Target, antibiotic biosynthesis monooxygenase: MIREIAQLVIYPSKEAEFLQAVGQAVPIFQAAEGCHGMSLERVIETPGMYRLHVLWETLEAHTETFRNSDGFQEWRALAGPFFTQAPSVDHSEPVVPGFGA

Starting binder: GLPPDSPEFRQQIRNFAIISRNTFRKDPEKSDAVIRYAEEFGSRLDFADLLKLKRAAKEAKSPEEIRALFERRVAELRRQ

Predicted structure:
């Protein structure tokens, strides 16, 4: 399982509309092949900064399959207008299980 | 669904219109129909339903067929 983390910077005055748009994007990710989870976190220290977390079965499920899907275009259309800069995106895999959710 | 006079419903329709115009960029009549019926029926639908109806409309041959897709889904939800 691969974790995508996208750091999203938005206009802080647009938070309510942004959160609704991301909530409406949940079914896009639910329908995405190889997607096992999606959530959005607000960065407490930095107003206007958020972290989108997406769990992918493989790196290619995100970087190839989703990127070339209708779902990706829908996500960009919903969320993209809120971004003040290009998202910073990377991928990680679990190496120490730790505990918790 | 969302209350039809709420700001949240209005944003739902704006968001749905954006993605619908992109999907049907070469067929303005179809995008207009899909958006119109989302306005008419969408307070009884969640966004997952709207996305599925938009995708189903790709194969529709007329605005009347598109309306029937929306009506059918609303009728299904009333039976649940």
């Amino acid at each position: 399982m691969i974790r995508e983390i996208a750091q999203l910077v938005i206009y802080p005055s647009k938070e309510a509309e942004f959160l609704q748009a991301v909530g409406q994007a949940v079914p896009i990710f639910q329908a995405a092949e190889g997607c096992h989870g999606m959530s959005l976190e607000r960065v407490i220290e930095t107003p206007g900064m958020y972290r989108l977390h997406v769990l992918w079965e493989t790196l290619e499920a995100h970087t190839e399959t989703f990127r070339n899907s209708d779902g990706f275009q829908e996500w960009r259309a919903l969320a993209g207008p809120f971004f003040t800069q290009a998202p910073s995106v990377d991928h990680s895999e679990p190496v120490v299980p730790g505990f918790g959710a | 669904g969302l209350p039809p006079d709420s700001p949240e419903f209005r944003q739902q329709i704006r968001n749905f219109a954006i993605i619908s115009r992109n999907t049907f960029r070469k067929d303005p009549e179809k995008s207009d129909a899909v958006i119109r019926y989302a306005e008419e029926f969408g307070s009884r639908l969640d966004f997952a339903d709207l996305l599925k109806l938009k995708r189903a409309a790709k194969e529709a041959k007329s605005p009347e067929e598109i309306r029937a897709l929306f009506e059918r889904r609303v009728a299904e939800l009333r039976r649940q």

All structures and effects on binding here are computed predictions, and none has been tested by experiment.

## Mutant 1

What happens when the starting binder, our first parent sequence, changes from I to W at position 19, in helix 1?

Result: The modelled interaction gets much weaker, and the edit is dropped. Binder I19 rests against target E74 and L78, whereas the mutant cannot be placed reliably on the target. The large indole ring may not fit this space.

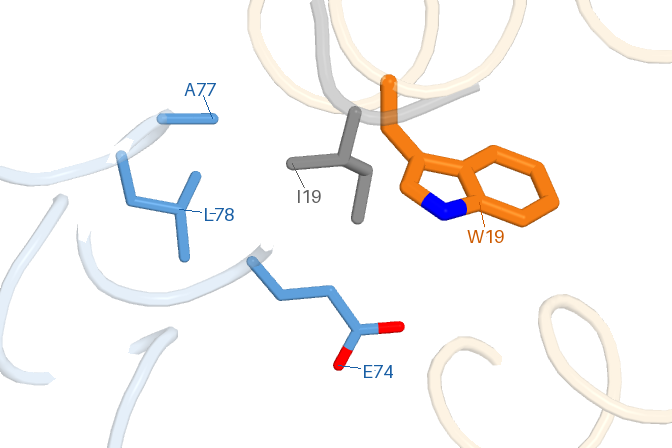
I to W at position 19, overlaid on the parent's pose near target E74, A77 and L78, with the old side chain gray, the new one orange and target residues blue. These views use one predicted model apiece and draw its polar contacts as dashes; the text follows the consensus of the predictions, so the two can differ.

## Mutant 2

How does helix 1 take E to F at position 8 together with I to E at position 18?

Result: The pair weakens the modelled interaction and is discarded. Binder residue 8 still touches target Q20 and hydrogen-bonds to it through the backbone, while residue 18 still meets target A77. These unchanged contacts do not explain the loss.

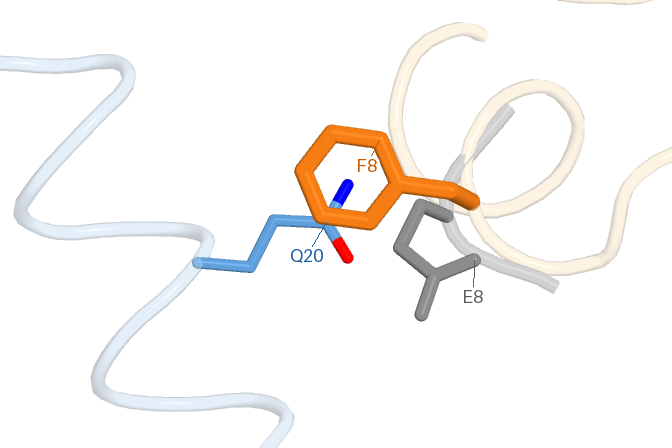
E to F at position 8, beside target Q20.

## Mutant 3

What follows from Q to A at position 11 and I to L at position 19, both in helix 1?

Result: The modelled interaction gets weaker, so the parent sequence stands. Binder A11 still touches target Q20 but loses glutamine's contact with target E17, including a hydrogen bond to its backbone. Binder L19 keeps isoleucine's partners. The lost bond or leucine's different branching could be responsible.

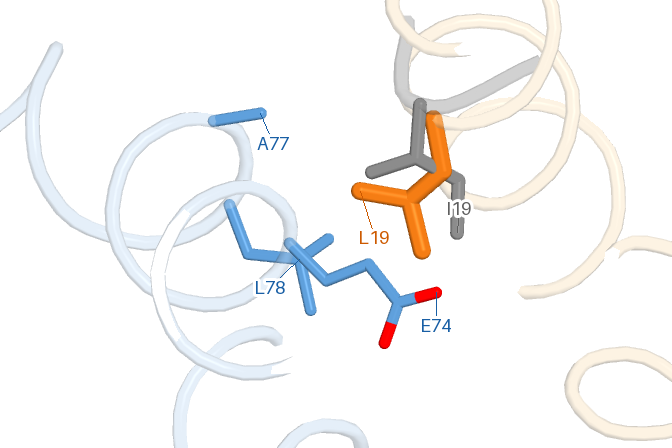
I to L at position 19, with target E74, A77 and L78.

## Mutant 4

What does a negative charge do in helix 1, through N to D at position 22?

Result: The modelled interaction gets stronger, and D22 joins the parent sequence. Binder N22 only grazes target Q73, while the similarly sized D22 lies against target A77. No salt bridge appears, so the gain may reflect a better fit.

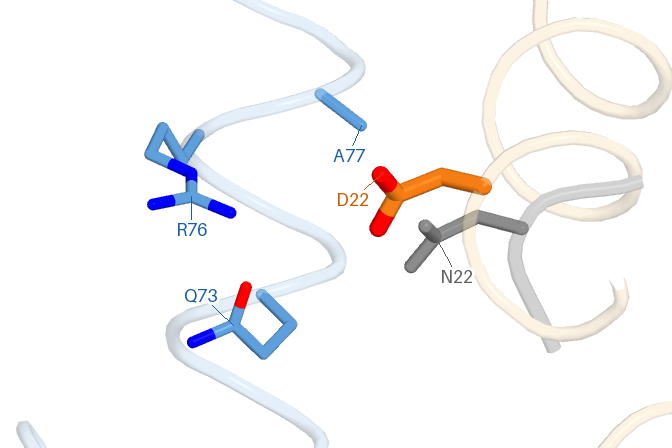
N to D at position 22, near target Q73, R76 and A77.

## Mutant 5

Does shortening an amide side chain in helix 1 matter, with Q to N at position 12?

Result: The strength of the modelled interaction stays about the same, and the edit is not kept. Binder Q12 leans on target Q24, whereas N12 hydrogen-bonds to it. Binder R55 gains contact with target D70, but binder E8 and Q11 lose their hydrogen bonds to target Q20 and E17. The changes may cancel out.

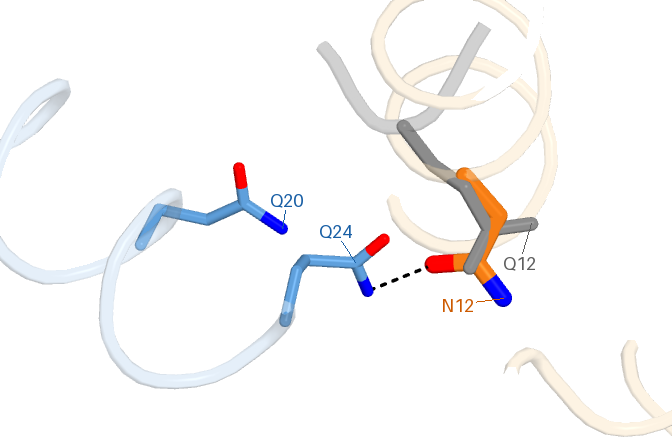
Q to N at position 12, with target Q20 and Q24.

## Mutant 6

In helix 3, what comes of F to N at position 47 and L to F at position 51?

Result: A much weaker modelled interaction rules out the pair. Binder N47 keeps target Q24 and adds P27, and binder F51 meets target I28 and E74 as leucine does. In helix 1, however, I18 and D22 lose touch with target A77. Relocating the aromatic bulk may disturb how the helices sit, though neither edit can be singled out.

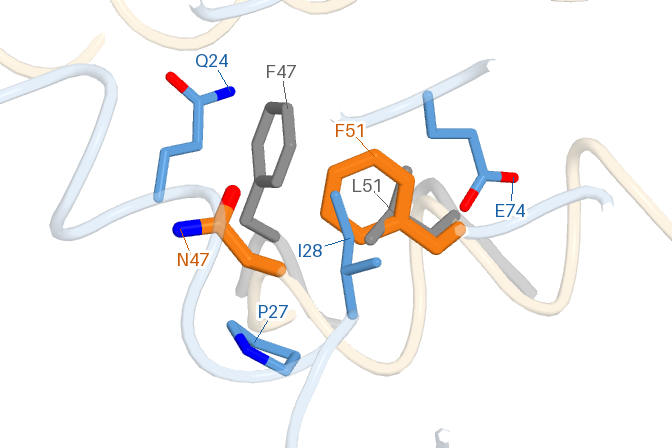
F to N at position 47 and L to F at position 51, among target Q24, P27, I28 and E74.

## Mutant 7

What if helix 1 gains a positive charge, with I to K at position 19?

Result: The modelled interaction becomes far weaker, so I19 stays. Lysine might seem a natural partner for target E74, but the mutant has no dependable binding arrangement. Isoleucine also covers the hydrophobic target L78, and burying a charge there is probably costly.

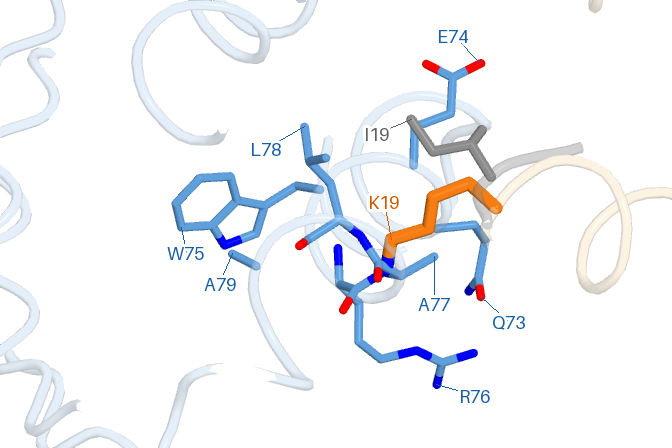
I to K at position 19, overlaid on the parent's pose beside target Q73 through A79.

## Mutant 8

How do I to F at position 19 in helix 1 and R to H at position 55 in helix 3 fare together?

Result: They make the modelled interaction weaker and are set aside. The binder shifts, with F19 reaching target I28 as well as E74 and L78, and helix 3 picking up target P27, Q30 and A31. Yet binder R55's salt bridge to target E74 is gone, H55 merely brushes target D70, and binder E8 and Q11 lose hydrogen bonds. The new packing apparently cannot make up for this.

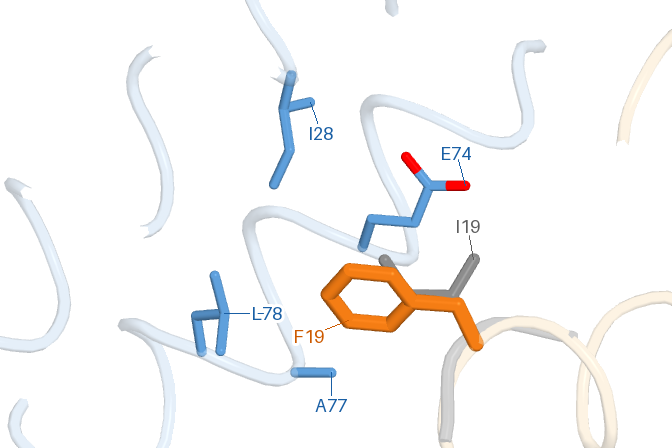
I to F at position 19, with the parent overlaid on the new pose near target I28, E74, A77 and L78.

## Mutant 9

What is the effect of I to T at position 18, in helix 1?

Result: This edit strengthens the modelled interaction and is carried forward. Both side chains touch target A77, so the contacts offer no clear reason. The smaller, more polar threonine may be better suited to a partly exposed spot.

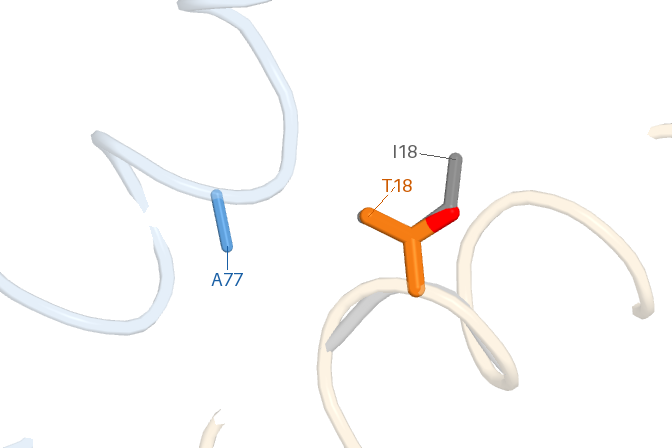
I to T at position 18, next to target A77.

## Mutant 10

What about F to L at position 41 in helix 2, with L to V at position 53 in helix 3?

Result: The modelled interaction grows stronger, and both edits enter the parent sequence. Neither position makes lasting contact with the target, before or after. Elsewhere, binder N15 gains a hydrogen bond to target Q20 and binder R55 settles against target D70, while binder E8 and Q11 lose hydrogen bonds. The smaller side chains may act indirectly, by adjusting the binder's own packing.

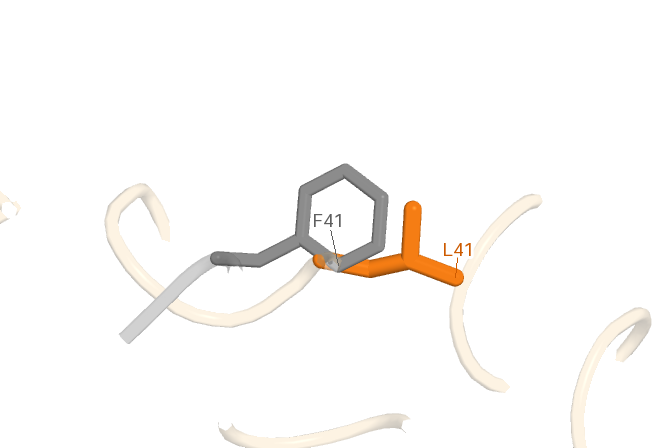
F to L at position 41, with no target residue near enough to show.

## Mutant 11

How does the binder respond to N to I at position 15, in helix 1?

Result: Its modelled interaction gets much weaker, and N15 is retained. The asparagine hydrogen-bonds to target Q20 and Q24 and touches L78. Isoleucine keeps only packing against Q24, and binder Q12 loses its hold on that residue. A nonpolar side chain cannot replace the amide's hydrogen bonds, which likely contributes.

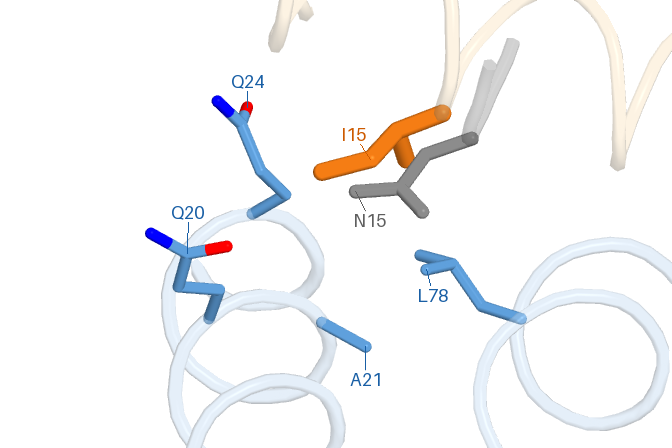
N to I at position 15, among target Q20, A21, Q24 and L78.

## Mutant 12

What happens with N to Q at position 15 in helix 1 and F to N at position 47 in helix 3?

Result: The modelled interaction weakens sharply, and neither edit is kept. In the parent, both positions contact target Q24, but the mutant yields no trustworthy placement to compare. Glutamine's extra length may misplace the amide, or the missing ring may matter, as could also be true of mutant 6.

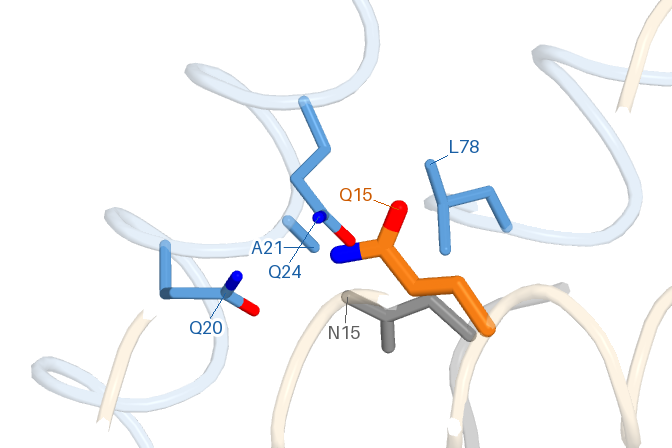
N to Q at position 15, overlaid on the parent's pose near target Q20, A21, Q24 and L78.

## Mutant 13

Where do D to S at position 22 in helix 1 and R to E at position 44 in a loop lead?

Result: The modelled interaction gets stronger, making this the new parent sequence. Binder S22 only skims target A77, where D22 rests against it, and residue 44 has no consistent target contact in either form. Binder Q11 gains a hydrogen bond to target Q20 as binder Q12 loses one to target Q24. This exchange does not reveal which edit helps, or why.

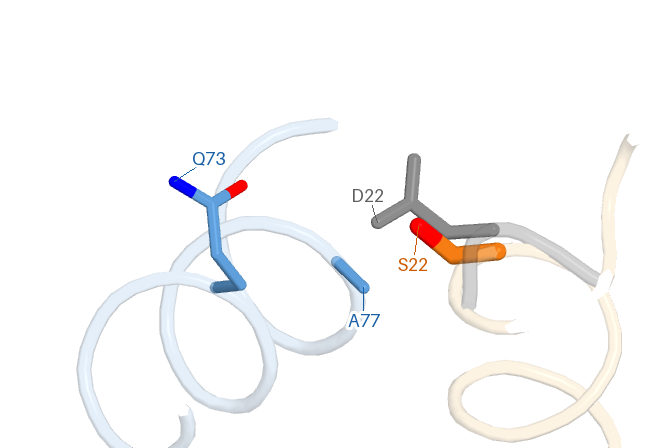
D to S at position 22, near target Q73 and A77.

## Mutant 14

What does a long, charged hydrogen-bond donor do in helix 1, with N to R at position 15?

Result: It leaves the modelled interaction far weaker and is dropped. Binder R15 still hydrogen-bonds to target Q20 and Q24, and even adds contact with A21. However, binder Q11 and Q12 lose their contacts with target Q20 and Q24, respectively. Arginine seems to take up room that its neighbours need.

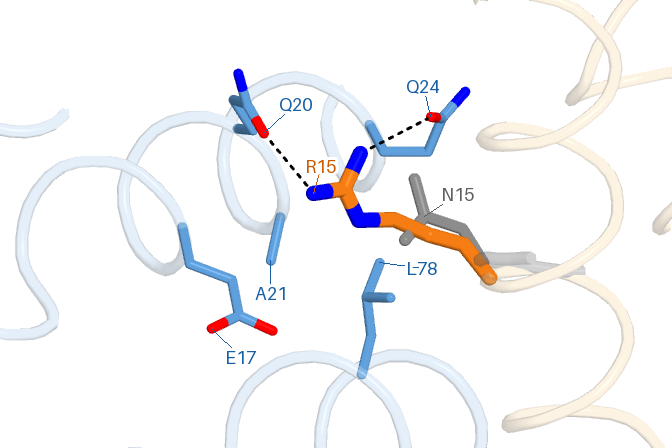
N to R at position 15, with target E17, Q20, A21, Q24 and L78.

## Mutant 15

How does L to K at position 51, in helix 3, play out?

Result: The modelled interaction gets much weaker, so L51 remains. Leucine lies against target I28 and E74. Lysine keeps I28, adds P27 and forms a salt bridge with E74. Meanwhile, binder Q11 and N15 lose their hydrogen bonds to target Q20, although binder E8 and Q11 form others. A charge beside the hydrophobic I28 may cost more than the salt bridge returns.

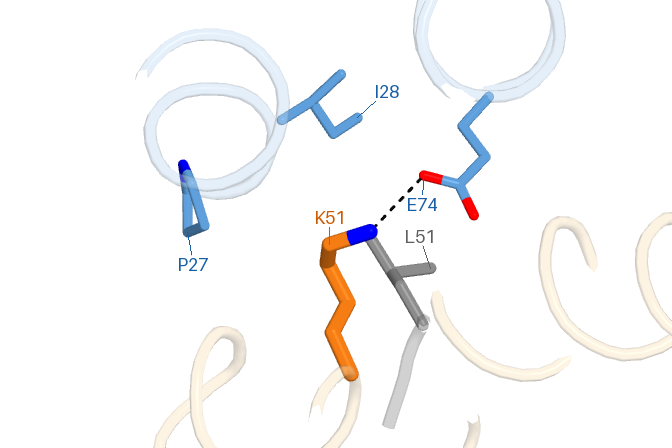
L to K at position 51, beside target P27, I28 and E74.

## Mutant 16

What do two aromatic rings bring, with N to F at position 15 in helix 1 and L to Y at position 51 in helix 3?

Result: The modelled interaction is much weaker, and the parent sequence is unchanged. Binder F15 spreads over target Q20, A21, Q24 and L78 but lacks asparagine's hydrogen bonds. Binder Y51 adds target P27 and A31 and a hydrogen bond to E74. Binder T18 and S22 gain contacts, while Q11, Q12 and K54 lose some. Crowding or the lost bonds may outweigh the broader contact.

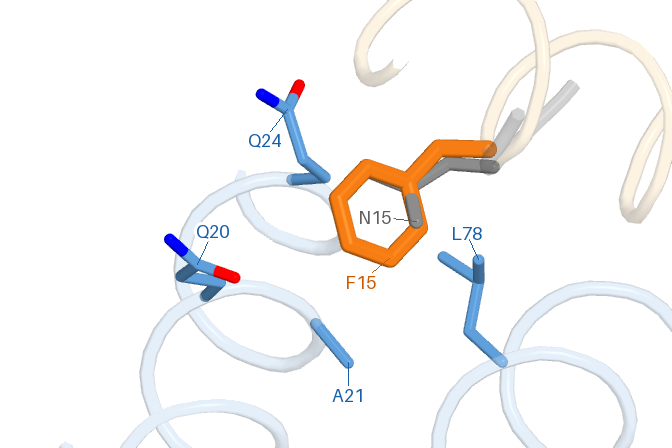
N to F at position 15, among target Q20, A21, Q24 and L78.

## What the predictions favor

The best design is mutant 13, whose modelled interaction is much stronger than the starting binder's and whose interface is predicted with confidence. It differs from the start in carrying T18, S22, L41, E44 and V53.

Final binder: GLPPDSPEFRQQIRNFATISRSTFRKDPEKSDAVIRYAEELGSELDFADLLKVKRAAKEAKSPEEIRALFERRVAELRRQ

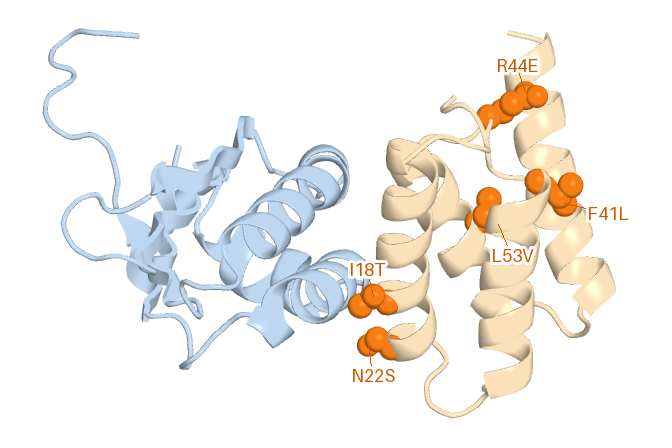
The final complex, with the target pale blue, the binder pale orange and side chains that differ from the start as orange spheres.

In binder helix 1, the predictions favor a compact amide at position 15, where asparagine hydrogen-bonds to target Q20 and Q24 while leaving room for binder Q11 and Q12. Position 19 suits a medium-sized hydrophobic side chain, with isoleucine against target E74 and L78.

In helix 3, they favor hydrophobic F47 against target Q24 and P27, and L51 against target I28 and E74. The binder's positively charged K54 and R55 pair with target E74, and its K58 with target D70. Support for F47 and R55 comes only from paired edits, and that for K54 and K58 only from modelled contacts.

The predicted gains come from leaving these positions intact while changing peripheral or noncontacting ones, with small polar residues ending up at 18 and 22. The predictions argue against bulky or nonpolar replacements at 15, and against lysine or aromatic rings at 19 and 51, even when these add contacts.